Side-chain replacements in a minibinder against deazaflavin-dependent nitroreductase

The starting design is a 63-residue helical minibinder that lays its third helix against a deazaflavin-dependent nitroreductase from Actinomycetota. The following loop runs along a target strand, and the first and fourth helices add outlying contacts.

Target sequence: MPSDLQLKIMNAGHRFLLAVSGGRIGNSIFGMPSLELTTIGRKSGTPRAVMLTAPVVDGDTIVVVASRGGDPTHPAWFLNLRDNPDVEVSLQKGPTRPMTAHVATAEERAELWPRVVASYKGYGDYQTKTSREIPLVLLTPRA

Starting binder sequence: SLLSEKSIEYIIEAIYALKKGDEKAAKKYLILLAKRGEFMAYFIAYNIADYYDLDIEFKKELN

Predicted complex (target, then binder):
């Protein structure tokens, strides 16, 4: 049986998810909408799902954060969408919609980052834990 | 909001399997976790799979 130490060495992503159990309000986590993101696995070519929060929603644009809890490496979903930007999104258990992923440019990130941290200060904390500049991803409808 | 004891057991078993490099067992426990019907169990199962880059088609297993 795994020890409490084993749970502590879980990546910050798992610790983030375990910690948010106390912050869940309906389909929102710490006041942010949740979403299911489906990417195409870069190795397998098959659909891969992950649950994320959306700190910024501007009309039809959804912003997600590749923080991995401040870990030094990118999450698999980010690597997948960097390889294939055609994704599917279900916002707050809504209908699944086809979307296109766009990794924020430096200028876009500079504009969005203060809003991301305003929604949940933990994203700012994650950035302090790593020298990796945590990417932002803009999800927009795919025609 | 709180995870059931069974969900906690599945999380622990999945992590233990991953530590031992047993991906087959880990996938089994993550699917069992996702099938609990608890929102946070879903959330945790999906994100553990992403963190360890496990090839699981949860939608296929849950339907």
């Amino acid at each position: 049986m795994p020890s409490d130490l084993q749970l502590k060495i879980m990546n910050a992503g798992h610790r983030f998810l375990l910690a948010v159990s106390g912050g869940r309000i309906g389909n929102s986590i710490f006041g942010m909408p949740s979403l299911e993101l489906t990417t195409i696995g870069r190795k397998s070519g098959t659909p891969r799902a992950v649950m994320l929060t959306a700190p910024v929603v501007d009309g039809d644009t959804i912003v997600v954060v590749a923080s991995r809890g401040g870990d030094p490496t990118h999450p698999a979903w980010f690597l997948n969408l960097r390889d294939n930007p055609d994704v599917e999104v279900s916002l707050q258990k809504g209908p699944t919609r086809p979307m296109t992923a766009h990794v924020a440019t430096a200028e876009e990130r500079a504009e969005l980052w203060p809003r991301v941290v305003a929604s949940y200060k933990g994203y700012g904390d994650y950035q302090t834990k790593t020298s990796r500049e945590i990417p932002l991803v803009l999800l927009t409808p795919r025609a | 909001s709180l995870l059931s004891e069974k969900s906690i057991e599945y999380i622990i078993e999945a992590i233990y399997a991953l530590k031992k490099g047993d991906e087959k067992a880990a996938k089994k426990y993550l699917i069992l976790l996702a099938k609990r019907g608890e929102f946070m169990a879903y959330f945790i199962a999906y994100n553990i799979a992403d963190y360890y880059d496990l090839d699981i088609e949860f939608k296929k297993e849950l339907n």

None of these binders has been made or tested, so all structures and outcomes are computed predictions. Each round alters the parent sequence, meaning the best design so far.

1. Q: Binder Asp50, in helix 3, rests against target Val50, Ala76 and Trp77 and hydrogen-bonds to the Trp77 backbone. Is D50P a help, a hindrance or neither for binding? A: A major hindrance, by prediction. The variant has no reliable placement on the target. Proline cannot make the side-chain hydrogen bond and probably distorts the helix too.

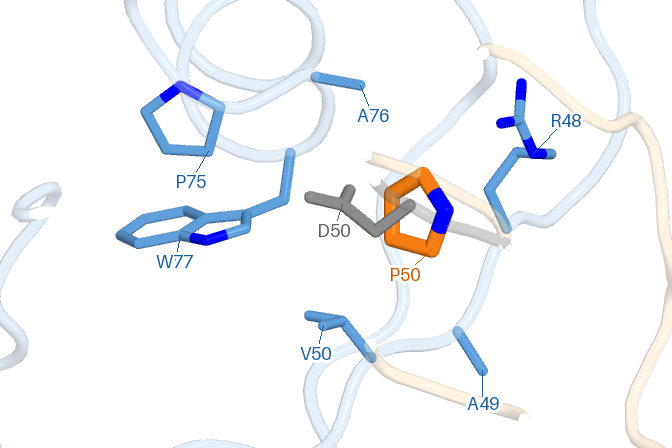
D50P is overlaid on the parent pose near target Val50, Ala76 and Trp77, with the old side chain gray, the new one orange and target residues blue. Only one of the repeated predictions is pictured each time, with dashes for its possible hydrogen bonds; the text follows the consensus of the predictions, so the two can differ.

2. Q: Binder Leu54, in the loop after helix 3, hydrogen-bonds through its backbone to target Arg48. Is the L54N variant worse at binding than the parent sequence? A: Yes, it is predicted to be far worse. No convincing complex emerges. Asparagine has the same backbone groups, so the leucine side chain may help hold the loop in shape.

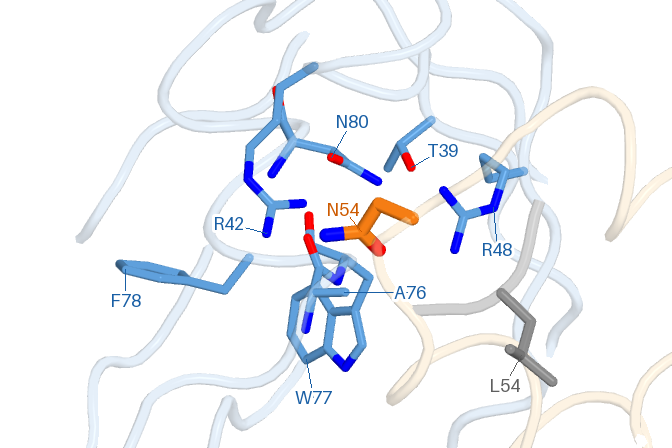
L54N is overlaid on the parent pose near target Arg42, Arg48 and Trp77.

3. Q: Binder Ile12, in helix 1, touches target Pro2. Can I12P be regarded as beneficial for engaging the target? A: Yes, it is modelled as beneficial and is carried forward. Pro12 only grazes target Ile9, while binder Ile15 moves from target Met10 to Ile9 and binder Tyr16 gains target Leu5. Proline may alter how helix 1 meets the target's N-terminal stretch.

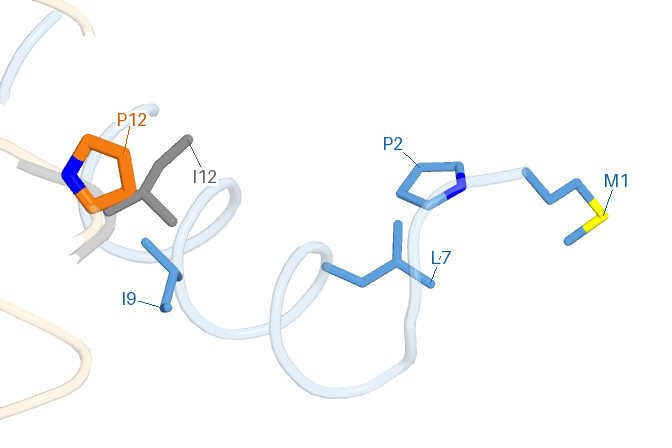
I12P is shown with target Pro2, Leu7 and Ile9.

4. Q: Binder Lys59, in helix 4, forms a salt bridge with target Glu36. How does K59H affect recognition of the target? A: Predicted recognition suffers. His59 makes a hydrogen bond to Glu36 instead, and binder Glu57 loses target Pro47. Shorter and mostly uncharged, histidine is probably a poorer partner for a carboxylate.

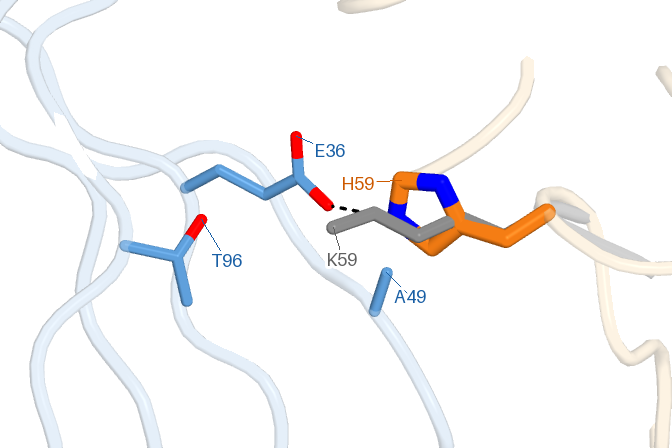
K59H is shown with target Glu36, Ala49 and Thr96.

5. Q: Binder Phe43, in helix 3, lies against target Val20, Ile29 and Met51. What is the verdict on F43D: help, hindrance or neither? A: A hindrance to modelled binding. Asp43 keeps only Met51, the binder shifts, and its Phe39 loses target Arg24, Met51 and Lys93. A small, charged side chain seems ill suited to this hydrophobic patch.

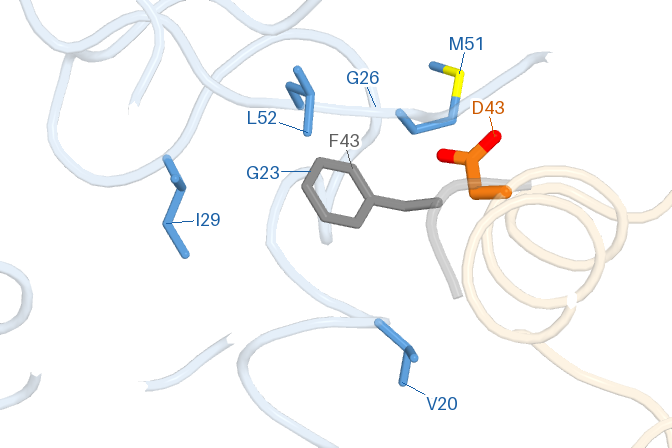
F43D is shown with target Val20, Ile29 and Met51.

6. Q: In binder helix 3, Ile44 touches target Leu17, while Tyr51 leans on target Arg68 and makes a backbone hydrogen bond to it. Does I44V/Y51E bind less well than the parent sequence? A: Yes, much less well in the prediction. The binder cannot be placed with confidence. Lost packing from the ring or the isoleucine could be responsible, but the two effects cannot be separated.

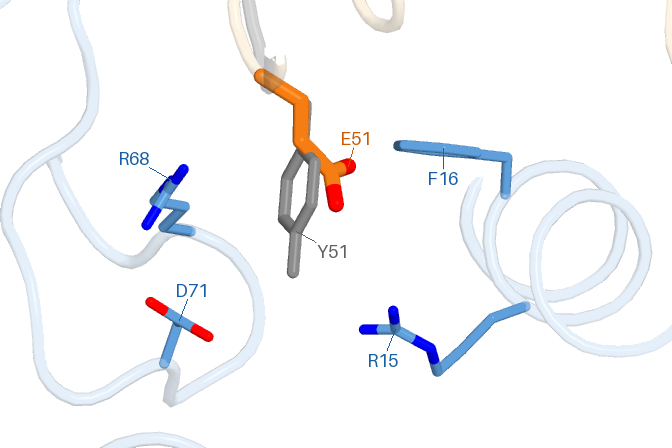
Y51E is overlaid on the parent pose near target Arg68 and Asp71.

7. Q: Binder Ala49, in helix 3, just brushes target Arg48, and binder Asp55, in the loop, hydrogen-bonds to target Thr46. Does A49E/D55L count as beneficial for engagement? A: No, it is predicted to be highly detrimental. No dependable binding arrangement appears. Leucine cannot supply the side-chain hydrogen bond, and glutamate may crowd the alanine's space, so either could be at fault.

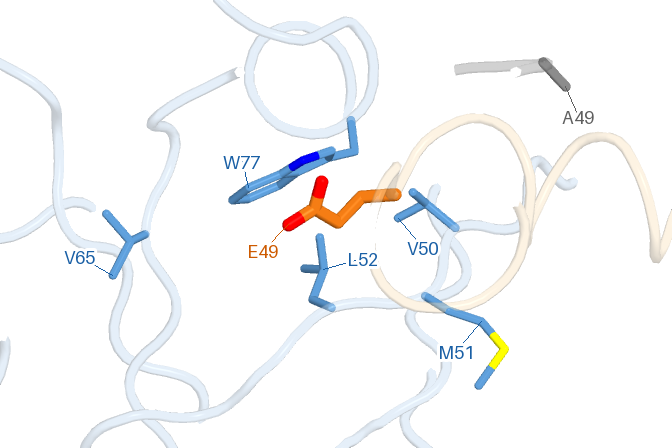
A49E is overlaid on the parent pose near target Val50, Met51 and Trp77.

8. Q: Binder Leu54 still holds target Arg48 through the loop backbone. What does L54E do to recognition? A: Computed recognition declines. The hydrogen bond survives, but binder Ile15 loses target Ile9 and binder Glu57 loses target Pro47. Both polar replacements here fare badly, suggesting that a hydrophobic side chain supports the loop.

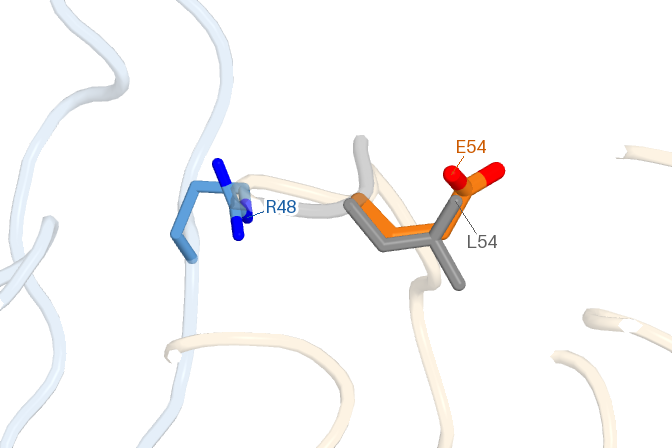
L54E is shown with target Arg48.

9. Q: Binder Ile11, in helix 1, skims target Gly13 and Leu17, and binder Tyr42, in helix 3, skims target Met51. Does I11T/Y42F help binding, hinder it or do neither? A: It hinders predicted binding. Thr11 has no lasting target contact, and Phe42 still only skims Met51. The binder shifts, and its Ile15, Tyr16 and Met40 lose target Ile9, Leu5 and Val20, respectively. Threonine may unsettle helix 1, though neither replacement is examined alone.

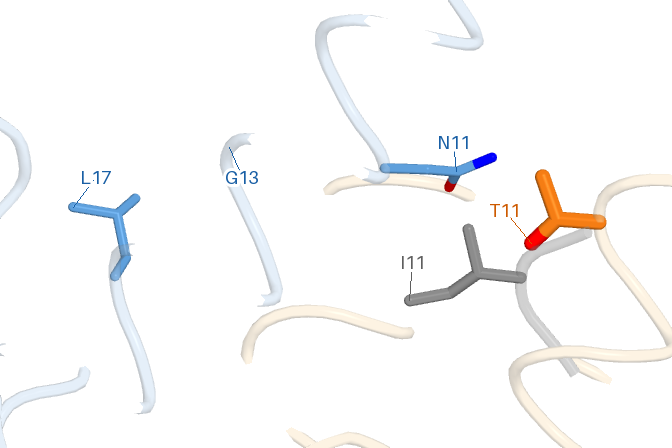
I11T is shown with target Asn11, Gly13 and Leu17.

10. Q: Binder Tyr16, in helix 1, contacts target Leu5 and Ile9, and binder Glu57, in the loop, contacts target Thr46 and Pro47. Is Y16K/E57D worse at binding than the parent sequence? A: No, it is predicted to be better, and both replacements are kept. Lys16 makes no persistent target contact, and Asp57 retains only Pro47. As the binder shifts, its Phe43 gains target Phe16, while its Phe39 and Met40 lose target Arg24. These contacts do not clearly explain the gain, and neither replacement can be credited alone.

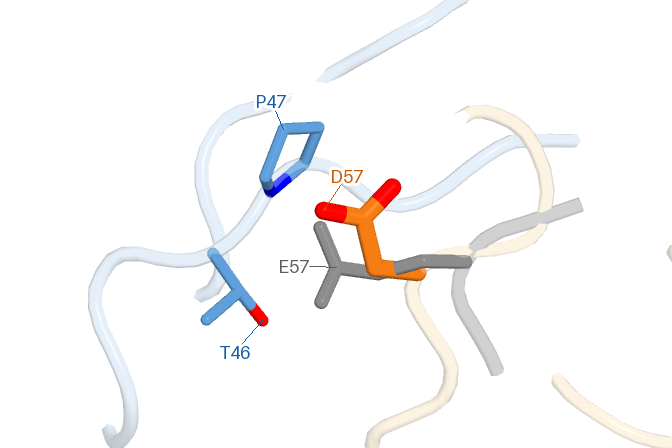
E57D is shown with target Thr46 and Pro47.

11. Q: Binder Tyr46, in helix 3, covers target Glu36, Ala49, Val50 and Met51. Binder Asp53, in the loop, touches target Ala76 and forms salt bridges with target Arg42, Lys43 and Arg48. Is Y46P/D53Q beneficial for engagement? A: No, it is severely detrimental in the model. No trustworthy complex results. Removing the ring, straining the helix and neutralizing the charge could each contribute.

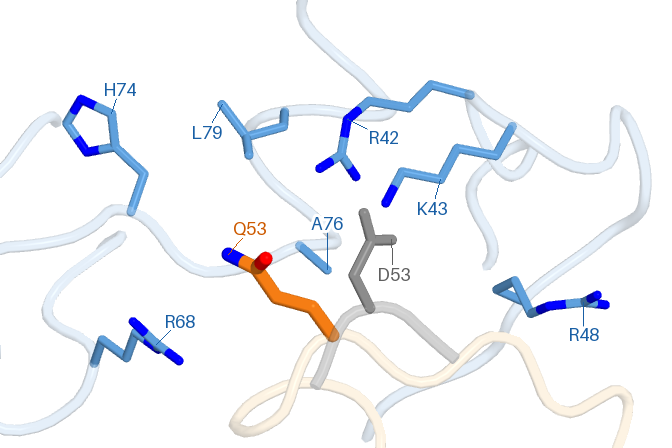
D53Q is shown with target Arg42, Lys43, Arg48 and Ala76.

12. Q: Binder Asp50 hydrogen-bonds to the backbone of target Trp77, and binder Asp53 pairs with target Arg42, Lys43 and Arg48. How does recognition respond to D50S/D53V? A: It is expected to suffer greatly. The binder's position becomes uncertain. Serine may be too short for the hydrogen bond, and valine offers the basic cluster no charge, but their shares of the loss are unknown.

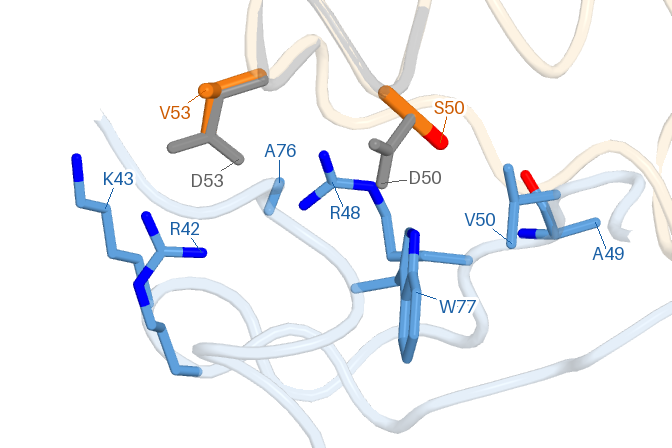
D50S/D53V is overlaid on the parent pose near target Arg42, Lys43, Arg48 and Trp77.

13. Q: Binder Tyr42, in helix 3, now has no consistent contact with the target. Is Y42K a help, a hindrance or neither? A: A large help to predicted binding, and it joins the parent sequence. Lys42 settles against target Met51, perhaps because its flexible chain reaches where the rigid ring does not. Its charge might also suit nearby target Glu36, although no salt bridge is seen.

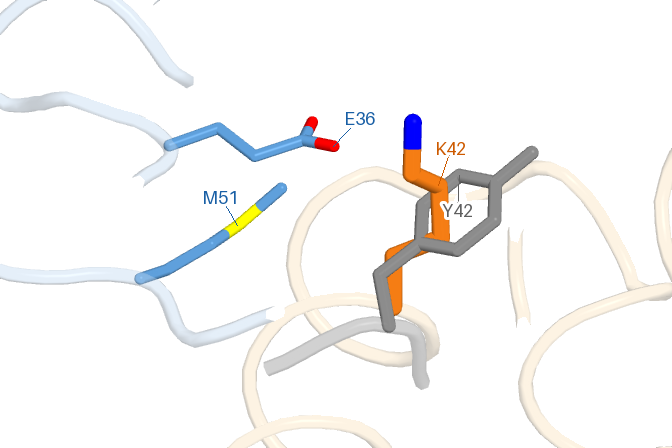
Y42K is shown with target Glu36 and Met51.

14. Q: Binder Leu2, in the N-terminal loop, touches target Ile25. Is the L2F variant a poorer binder than the parent sequence? A: No, predicted binding is about equivalent, and Leu2 stays. Phe2 touches target Leu17 instead, apparently trading one hydrophobic contact for a comparable one.

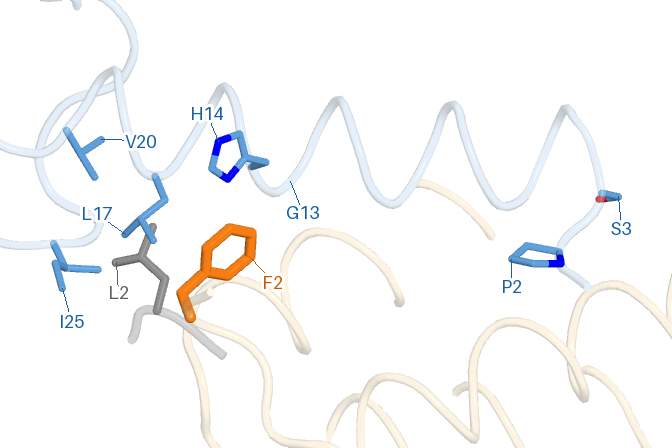
L2F is shown with target Leu17, Val20 and Ile25.

15. Q: Binder Tyr46 still spans target Glu36, Ala49, Val50 and Met51, all in strands. Can Y46P alone be considered beneficial for engagement? A: No, it is computed to be strongly detrimental. Pro46 scarcely reaches Ala49 and Val50, and the binder moves. Its Phe39 loses target Gly26 and Met51, and its Lys42 also loses Met51. Proline probably both sacrifices the ring's broad packing and disturbs helix 3.

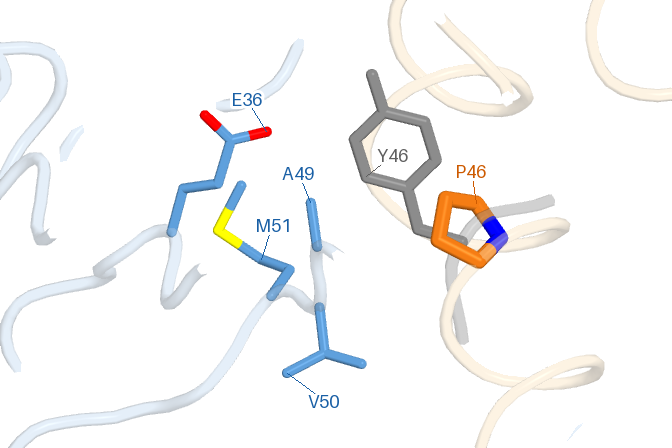
Y46P is shown with target Glu36, Ala49, Val50 and Met51.

16. Q: In binder helix 3, Lys42 touches target Met51, while Asp50 meets target Val50 and Ala76 and hydrogen-bonds to the Trp77 backbone. What effect does K42I/D50N have on recognition? A: Predicted recognition falls sharply. No reliable bound position is found. Asparagine lacks the charge that may strengthen that hydrogen bond, and branched isoleucine may not reach as lysine does, but neither can be singled out.

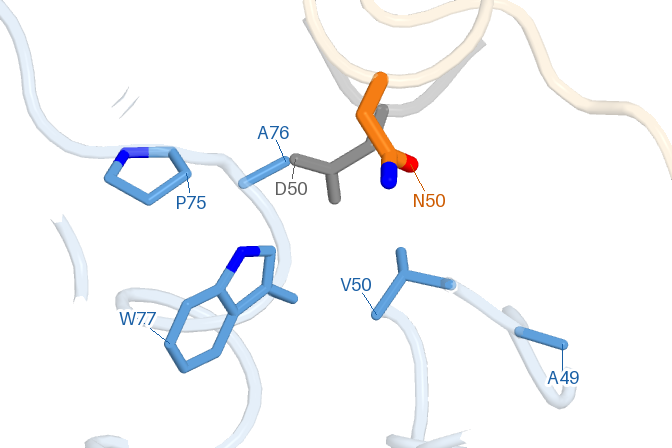
D50N is shown with target Val50, Ala76 and Trp77.

The best design overall is the round 13 variant, which carries I12P/Y16K/Y42K/E57D and is predicted to bind far better than the start, with a confidently modelled interface.

Final binder sequence: SLLSEKSIEYIPEAIKALKKGDEKAAKKYLILLAKRGEFMAKFIAYNIADYYDLDIDFKKELN

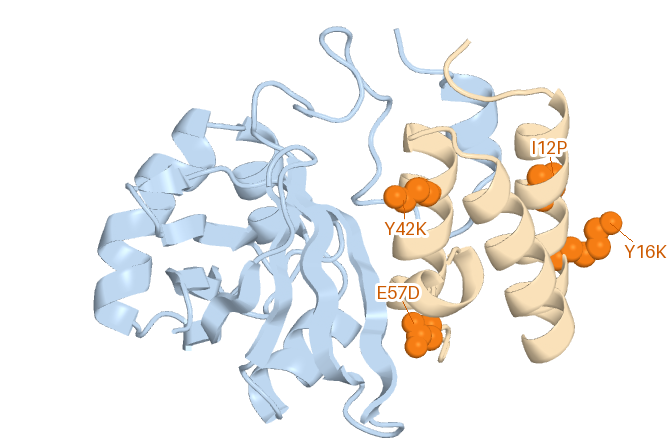
The whole final complex shows the target in pale blue and the binder in pale orange, with side chains that differ from the start as orange spheres.

The predictions favor an interface carried by binder helix 3 and the following loop. Around target Met51, they prefer a large hydrophobic side chain like binder Phe43, a broad ring like Tyr46, and lysine over tyrosine at position 42. Binder Asp50 supplies a hydrogen bond to the backbone of target Trp77.

In the binder's loop, the predictions favor hydrophobic Leu54. They also support keeping binder Asp53 against target Arg42, Lys43 and Arg48, binder Asp55 beside target Ser44 and Thr46, and binder Tyr51 against target Arg68, although that evidence comes only from paired replacements. Lysine is preferred over histidine at binder position 59, where it pairs with target Glu88 in the final model.

The predictions disfavor proline at binder positions 46 and 50, aspartate at 43, and asparagine or glutamate at 54. The binder's N-terminal region appears more accommodating, accepting either leucine or phenylalanine at position 2 and benefiting from proline at 12.